# Fitting a minibinder to a Flavobacteriaceae gliding motility protein

A proline sits in a loop near the end of the target chain, with a phenylalanine on either side. Around this oily patch lie further loops and short helical stretches that mix hydrophobic and acidic side chains. The target is a gliding motility-associated C-terminal domain-containing protein from Flavobacteriaceae, possibly just one domain of it, and the binder is a 68-residue helical miniprotein.

Target sequence: MKSFKNYISFLILFTAMVSFMSCEDDNNDQEEQVFDCCGNTSLDNLDVNNLDESLGEIVPHEVITVNGDAINDRFFPTNIQFYPNNQVTIFNSNDEIVFSETGYGQNGVIFPDNPNSTSLPEGTYRYIIVVENEQTYVNNGFFCLIKPYNIDDLPEYEGQFTTCVAASQFDPFLL

Starting binder: NEKLEKKKKRITEFYRALVQKAREDGYSREDLKQHKKALRRFIKYFKKRGQDVSELEEIFQEYKELLQ

A model of the two together, with the target as the first chain:
């Protein structure tokens, strides 16, 4: 009876471990923590490139550092403020909408709302920028959200974002 | 080490440019407070590792003056 009891215990533990490991391996958990933002053109075919550029090209950033230092804390595409008839939608790595607002860049409408105390996970986020002018402009892409709160965190990010738009220009954690 | 000193130099140059833009009225008072707070964390970091932080301390003083 003692050997039979131990055999059943081992089977239950082994089954639970296999199920847990299988879920972890197949759920792309490693890929969700992998940053895939710099130069990611996989959504470019969804774009509608008809912006009237007299007010400047809209240039989305590819990485933001959400750490509350007022430096690159928010997703702020260059010149977006000149196109107030807009809508910006932002998706997390699970394709869930985490932000969708009109008038982006106006009256404090900027993602994220509170960069000092956000529970938003690090990872790759997807955006859609829609501007209504004489025609509908659409820009699709990705940015990475990272939280380098301490300079000791820099080794984790070193070399990952050097080719991203905007990150290396104005971010002391990515220099 | 030499790698750490190079990183300090780049961060120092970044904050010198940032505070100069702040003098030209480029940032809100709340932003200036957050810049100064983040700069203090860098000063503590480099000082703890034996680096000379006198230039960073000068920039920190400029932020204090802007916030008076």
């Amino acid at each position: 009876m003692k050997s039979f009891k131990n055999y059943i215990s081992f089977l239950i533990l082994f089954t639970a471990m296999v199920s847990f490991m299988s879920c972890e391996d197949d759920n792309n958990d490693q890929e969700e923590q992998v940053f895939d933002c710099c130069g990611n053109t996989s959504l470019d075919n969804l774009d509608v490139n008809n912006l009237d550029e007299s007010l400047g090209e809209i240039v989305p950033h590819e990485v933001i550092t959400v750490n509350g230092d007022a430096i690159n804390d928010r997703f702020f595409p260059t010149n977006i403020q000149f196109y107030p008839n807009n809508q910006v939608t932002i998706f997390n790595s699970n394709d869930e909408i985490v932000f969708s607002e009109t008038g982006y860049g106006q009256n404090g409408v900027i993602f994220p709302d509170n960069p000092n105390s956000t529970s938003l996970p690090e990872g790759t986020y997807r955006y859609i920028i829609v501007v209504e002018n004489e025609q509908t402009y659409v820009n699709n892409g990705f940015f990475c959200l990272i939280k380098p709160y301490n300079i000791d965190d820099l080794p984790e990010y070193e070399g990952q974002f050097t080719t991203c738009v905007a990150a290396s220009q104005f971010d002391p954690f990515l220099l | 080490n030499e790698k750490l000193e190079k990183k300090k130099k780049r961060i120092t140059e970044f904050y010198r440019a940032l505070v100069q833009k702040a003098r030209e009225d480029g940032y809100s008072r709340e932003d200036l407070k957050q810049h100064k707070k983040a700069l203090r964390r860098f000063i503590k970091y480099f000082k703890k590792r034996g680096q000379d932080v006198s230039e960073l301390e000068e920039i920190f003083q400029e932020y204090k003056e802007l916030l008076q």

The structures, and whether each change helped or hurt binding, were computed and never checked by experiment.

The starting binder presented two helices. The first ran past the target's Ile71, Leu154 and Glu158 and the loop holding that proline, Pro172. The second reached from the target's Asp69 and Ala70 to its Ile151 and Asp152. Each trial was built on the current lead, initially this design, and compared with it.

## The Asp69 loop and the Ile151 side

The first trial changed the binder's Gln34 to Arg, where the glutamine had rested against the target's Asp69. The binder ended up binding better in the prediction, and this became the current lead. Arg34 lay against Asp69 and Ala70 and hydrogen-bonded to the target's Asn116 and Gly68 backbone, while binder Lys7 gained a hydrogen bond to the backbone of target Leu175. A long, positive hydrogen-bond donor plausibly suits this acidic loop.

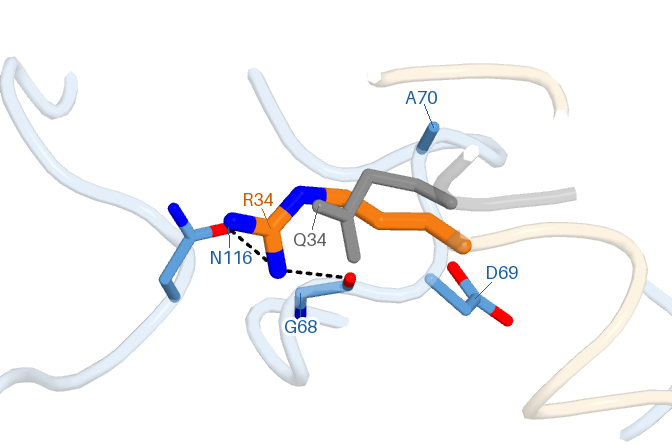
Binder Gln34 to Arg beside Gly68, Asp69, Ala70 and Asn116, with the old side chain gray, the new one orange and target residues blue. Throughout, dashed lines are the polar contacts of just the one model drawn; the description keeps to bonds found in a majority of the models.

The next trial combined Lys7 to Arg, Ala17 to Met and Tyr45 to Asp. Besides its bond to Leu175, Lys7 had touched the target's Leu154. Ala17 had no steady partner, and Tyr45 lay against target Ile151 and Asp152. For binding to the target, the set was predicted to be beneficial, and all three changes were carried forward. Arg7 traded the hydrogen bond for a salt bridge with target Glu158. Asp45 touched Asn150 and bonded to the Ile151 backbone, while Met17 made no steady contact. The salt bridge may have helped, but no change was tested alone.

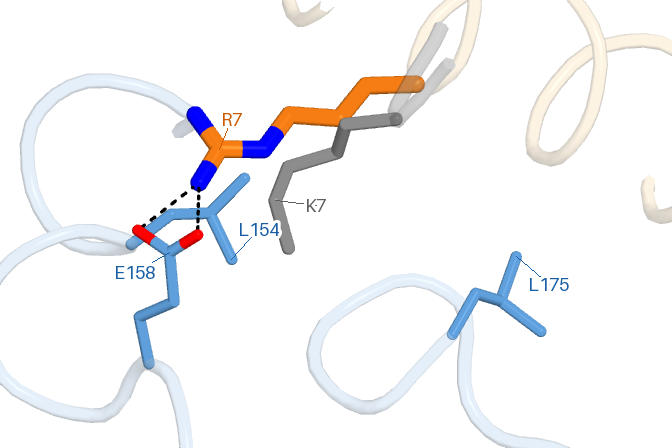
Binder Lys7 to Arg, with target Leu154, Glu158 and Leu175.

## Facing Pro172

Ile11 to Tyr, Phe14 to Asn and Lys21 to Glu came together. Ile11 had only grazed the target's Pro172 and Leu175, Phe14 had covered Ile71, Phe170 and Pro172, and Lys21 had no steady contact. The trio likely disfavored complex formation and was dropped. Tyr11 hydrogen-bonded to target Asp69 and Asn14 to the Phe170 backbone, with Glu21 still unengaged. However, the binder shifted, losing Arg7's salt bridge and Arg10's bond to the Leu175 backbone. The new contacts apparently did not repay the old ones.

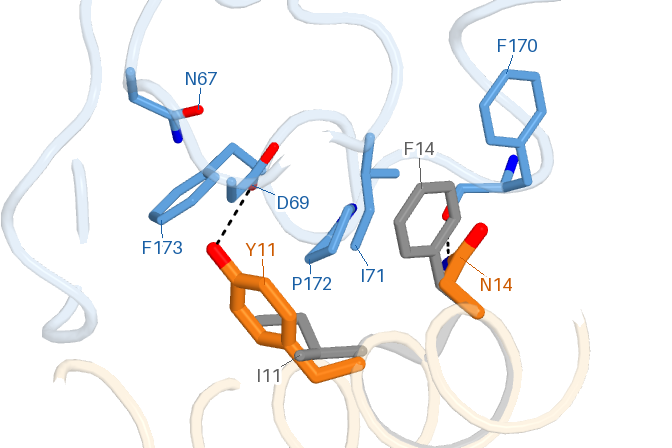
Binder Phe14 to Asn and Ile11 to Tyr near target Asp69, Ile71, Phe170, Pro172 and Phe173, with the old binder laid onto the new pose.

Another trial changed only Phe14 to Ala, removing the ring that lay across target Ile71, Phe170 and Pro172. Against the current lead, the variant won on predicted affinity and took its place. Ala14 touched Phe170, Pro172 and Leu175. Binder Ile11 and Tyr15 settled onto Pro172, and Leu18 onto Phe170, although Lys3's salt bridge to Glu158 and Asp45's backbone hydrogen bond disappeared. The ring may have been holding the helix away from a surface its neighbors could otherwise reach.

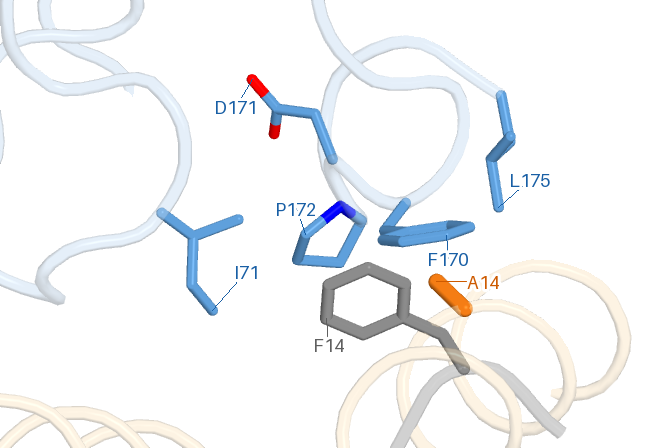
Binder Phe14 to Ala, with target Ile71, Phe170, Asp171, Pro172 and Leu175.

## Along the second helix

In the current lead, binder Arg41 lay against the target's Tyr149 and hydrogen-bonded to both its side chain and its backbone. With Arg41 to Phe in place, predicted binding fell sharply. The phenylalanine found no steady partner. Its ring cannot donate the hydrogen bonds that arginine supplied, which probably explains much of the loss.

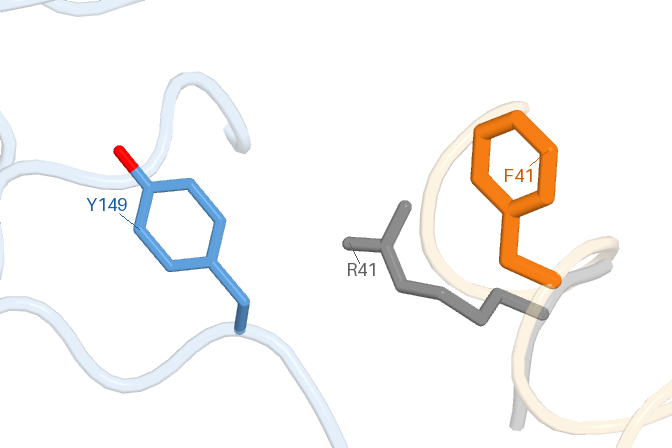
Binder Arg41 to Phe beside target Tyr149.

Arg41 to Asn put a short polar side chain at the same Tyr149 contact. With this change, the modelled complex was less stable. Asn41 also made no steady contact with the target. Asparagine can donate hydrogen bonds, so polarity alone seems insufficient here, and arginine's reach or charge may matter too.

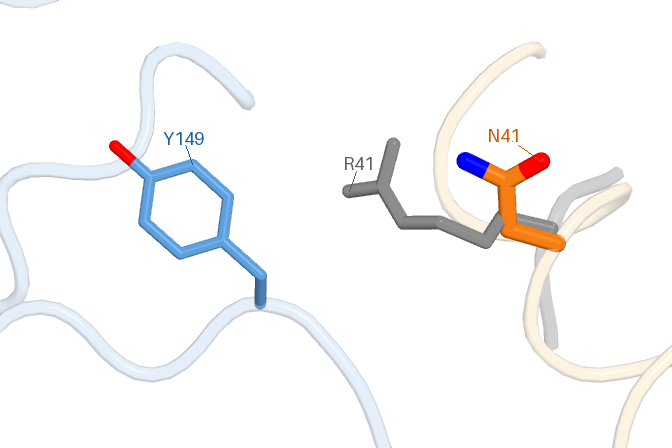
Binder Arg41 to Asn beside target Tyr149.

Next came Arg34 to Ile. By now the arginine rested on target Asp69 and Ala70 without its earlier hydrogen bonds. The binder ended up with weaker predicted binding. Ile34 kept both neighbors, but Arg41 lost its bond to the Tyr149 backbone. That indirect loss could be responsible, as could removing a positive charge beside Asp69.

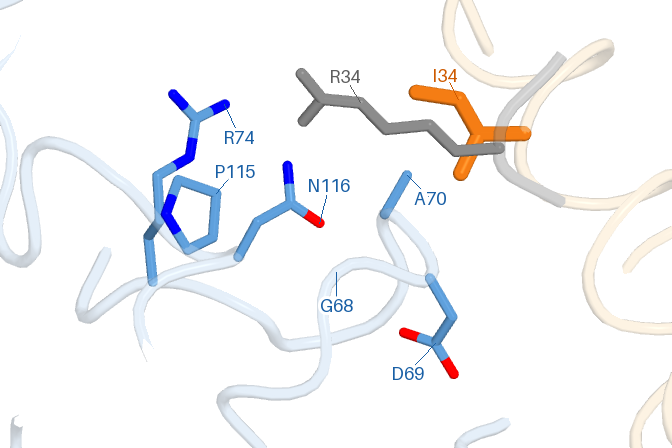
Binder Arg34 to Ile, with target Gly68, Asp69, Ala70 and Asn116.

Asp31 to Asn altered a binder residue that touched the target's Ala70. For binding, the change was computed to be essentially inconsequential, and the current lead stayed. Asn31 touched Ala70 just as before, suggesting that this contact does not depend on a negative charge.

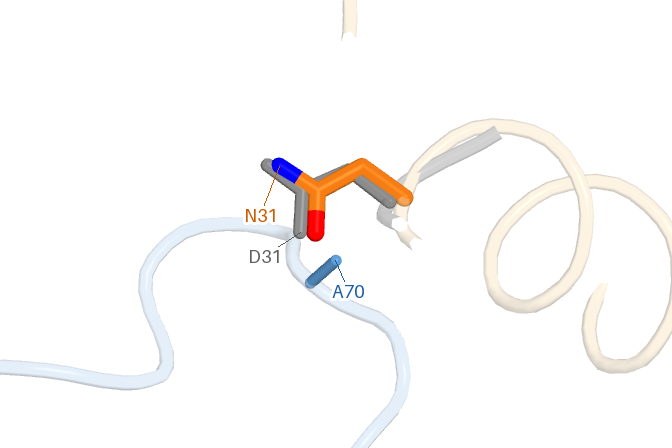
Binder Asp31 to Asn beside target Ala70.

## Where the helices meet the target together

One trial made three changes: Arg7 to Tyr, Phe42 to Tyr and Phe46 to Tyr. Arg7 had touched target Leu154 and Pro155 and paired with Glu158. Both phenylalanines had contacted Ile151, and Phe42 also reached Pro172 and Phe173. The combination likely disfavored complex formation. The binder moved, and Tyr7 found hydrophobic partners but could form no salt bridge. Tyr42 bonded to Asp69 instead of covering its old patch, and Tyr46 lost steady contact. Hydroxyls may fit this oily surface poorly, though the changes cannot be separated.

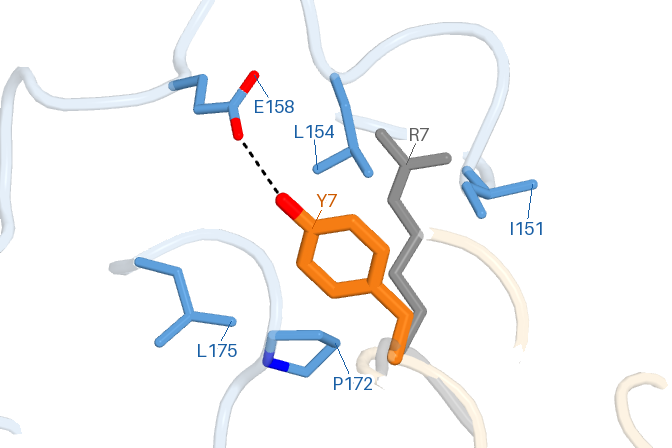
Binder Arg7 to Tyr near target Ile151, Leu154, Glu158, Pro172 and Leu175, with the old binder laid onto the new pose.

Ile11 to Tyr then returned on its own, replacing a side chain that now sat against target Pro172. The variant lost heavily to the current lead on predicted affinity. It could not be placed reliably on the target, so its contacts are unknown. A large ring may simply have had too little room.

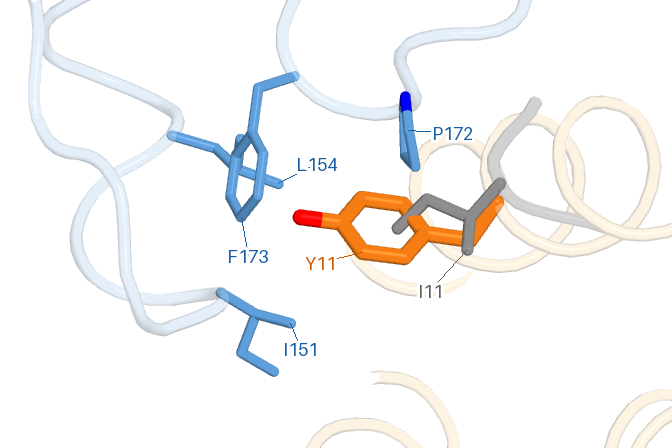
Binder Ile11 to Tyr, with target Ile151, Leu154, Pro172 and Phe173.

Binder His35 nestled against target Ala70 and Ile71 and hydrogen-bonded to the Ala70 backbone. With His35 to Tyr in place, predicted binding dropped steeply. Again, no trustworthy arrangement of the complex emerged. Tyrosine is longer and holds its hydrogen-bonding group farther out, so it probably could not reproduce histidine's fit.

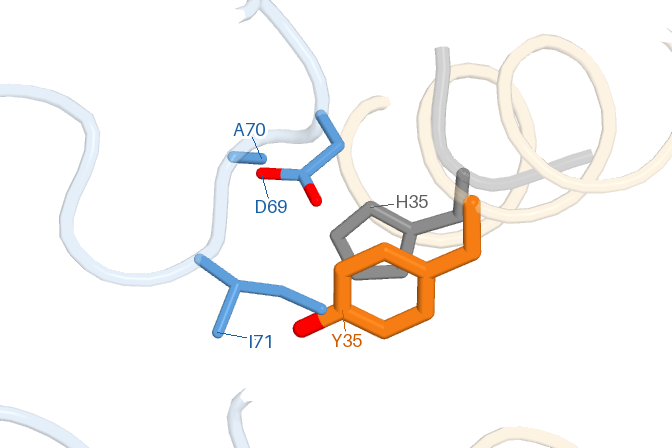
Binder His35 to Tyr, with target Asp69, Ala70 and Ile71.

Ile11 to Val, Arg34 to Glu and Asp45 to His were tried together. The old residues touched the target at Pro172, at Asp69 and Ala70, and at Ile151, respectively. The resulting complex was predicted to be much less stable. Each replacement kept those neighbors, yet Arg41 lost Tyr149 entirely. That loss may have contributed, along with repulsion between Glu34 and the target's Asp69.

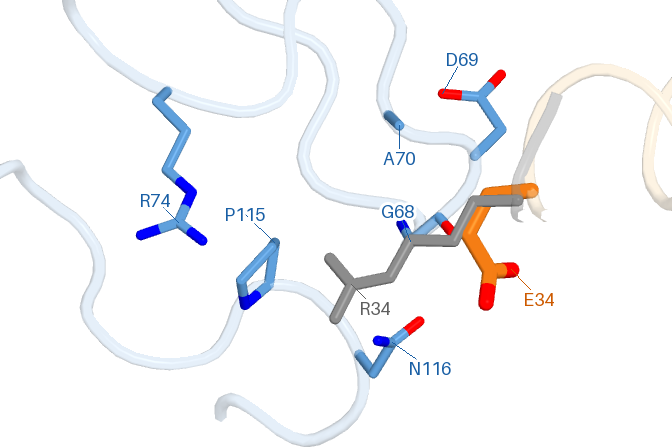
Binder Arg34 to Glu, with target Gly68, Asp69, Ala70 and Asn116.

Another trial joined Leu4 to Val, Tyr15 to Lys and Arg41 to Met. Leu4 had only brushed target Ile151, Tyr15 had covered Ile71 and Pro172, and Arg41 had held Tyr149. The binder ended up binding far worse in the prediction, with no dependable placement. Methionine lacks arginine's hydrogen-bond donors, and lysine brings charge to a hydrophobic patch. Either could have hurt.

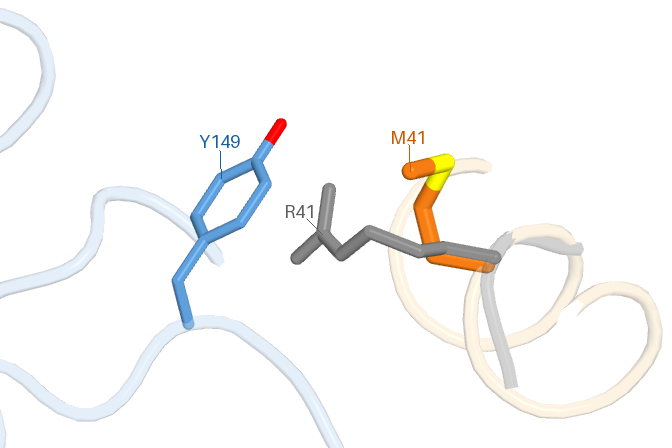
Binder Arg41 to Met beside target Tyr149, with the variant laid onto the earlier design's pose.

## Around Phe170 and Ile71

Ala14 to Thr enlarged the binder residue facing target Phe170, Pro172 and Leu175. For binding, this was predicted to be harmful. Thr14 kept Phe170 and Pro172 but touched Asp171 in place of Leu175. Taken with the phenylalanine result, this suggests a close fit where even a modest branch is unwelcome.

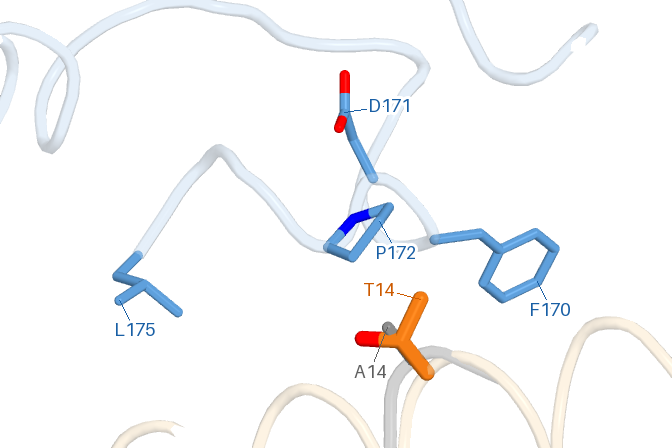
Binder Ala14 to Thr, with target Phe170, Asp171, Pro172 and Leu175.

The following trial combined Ile11 to Phe, Leu18 to Ile and Arg34 to Asn. Ile11 had touched target Pro172, Leu18 had met Ile71 and Phe170, and Arg34 had lain along Asp69 and Ala70. The set likely disfavored complex formation, and strongly. Phe11 spread onto Leu154 and Phe173, Ile18 kept its partners, and Asn34 held only Asp69. Binder His35 lost its backbone hydrogen bond, and Phe42 left Ile151 and Pro172. The new ring may have crowded out Phe42, though this was not isolated.

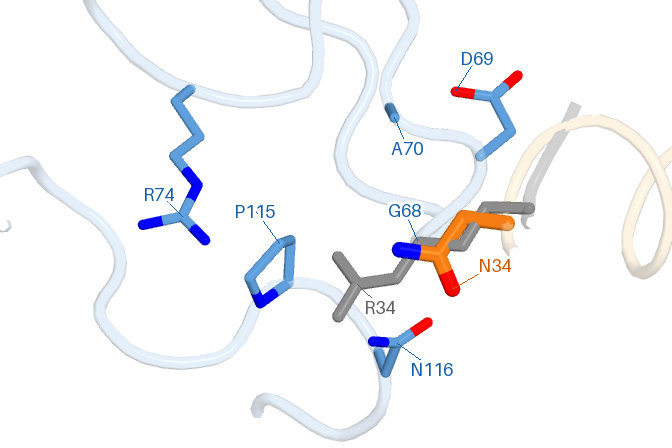
Binder Arg34 to Asn, with target Gly68, Asp69, Ala70 and Asn116.

Ile11 to Val and Arg34 to Asn reappeared alongside His35 to Ile, altering the contacts with target Pro172 and the Asp69 to Ile71 stretch. Against the current lead, this variant lost badly on predicted affinity. Val11 only skimmed Leu154 and Pro172, Asn34 kept just Asp69, and Ile35 touched Ile71 without bonding to Ala70. Thinner contact at all three positions may have added up.

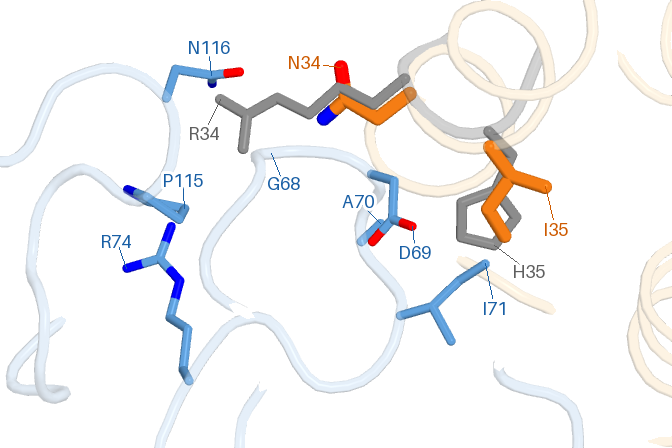
Binder Arg34 to Asn and His35 to Ile, with target Asp69, Ala70, Ile71 and Asn116.

Tyr15 to Leu, Met17 to Gln and His35 to Phe formed another set. Tyr15 had covered target Ile71 and Pro172, Met17 had by now reached Phe170, and His35 had bonded to Ala70. With these changes in place, predicted binding fell a long way, and the binder's position was uncertain. Phenylalanine cannot make histidine's hydrogen bond, but the altered hydrophobic contacts could also be to blame.

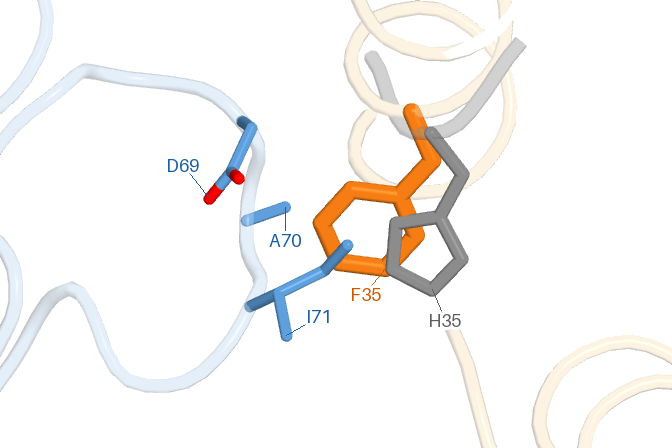
Binder His35 to Phe near target Asp69, Ala70 and Ile71, with the variant laid onto the earlier design's pose.

Tyr15 to Trp enlarged the ring lying against target Ile71 and Pro172. The complex was expected to be less stable as a result. Trp15 kept both partners, and binder Leu18 gained contact with Pro172 while Ile11 lost it. The larger ring seems to have rearranged the packing without improving it.

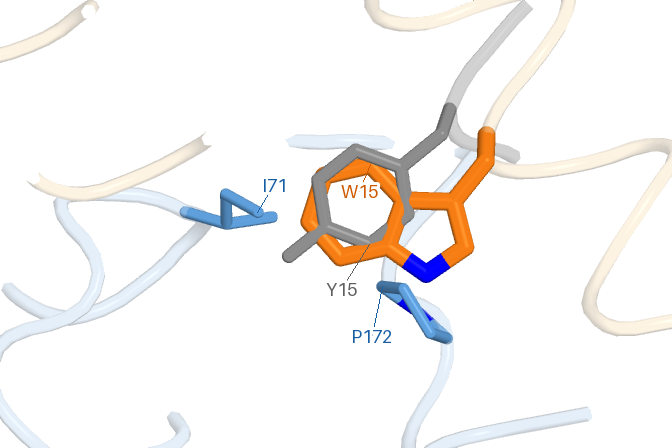
Binder Tyr15 to Trp, with target Ile71 and Pro172.

## What the target wants from a binder

The best design was the one reached in the fourth trial, carrying Lys7 to Arg, Phe14 to Ala, Ala17 to Met, Gln34 to Arg and Tyr45 to Asp. Its predicted binding was far better than the starting binder's, and its interface was modelled with confidence.

Final binder: NEKLEKRKKRITEAYRMLVQKAREDGYSREDLKRHKKALRRFIKDFKKRGQDVSELEEIFQEYKELLQ

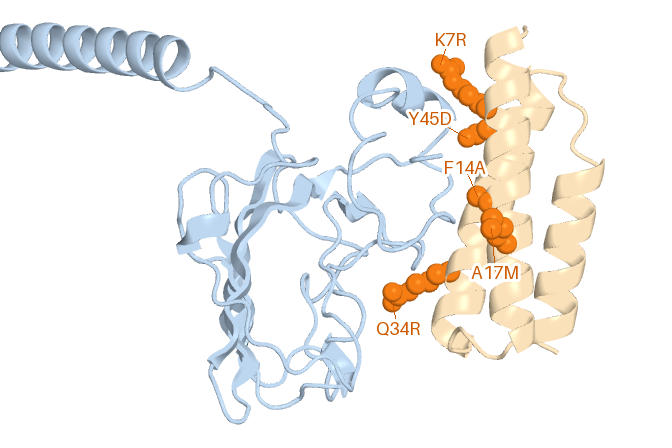
The final complex, with the target pale blue, the binder pale orange and side chains that differ from the start as orange spheres.

The predictions favor a snug hydrophobic face against the target's Ile71, Phe170 and Pro172. On the binder, that means a small alanine at 14, isoleucine at 11 and tyrosine at 15, supported by Met17 and Leu18. Binder Phe42 and Phe46 cover the target's Ile151, though they were changed only in combination.

Around that face, the predictions favor specific polar partners: binder Arg41 for target Tyr149, His35 for the Ala70 backbone and Arg34 beside Asp69. Binder Arg7 and Arg49 pair with target Glu158 and Asp152, and Arg10 holds the Leu175 backbone, although their separate contributions remain untested. Position 31 accepted either aspartate or asparagine.

The changes to avoid, going by these predictions, are aromatic rings at 11, extra bulk at 14 or 15, and replacements that give up the hydrogen bonds at 35 or 41 or the arginine at 34. Above all, the models favor side chains that leave their neighbors' contacts intact.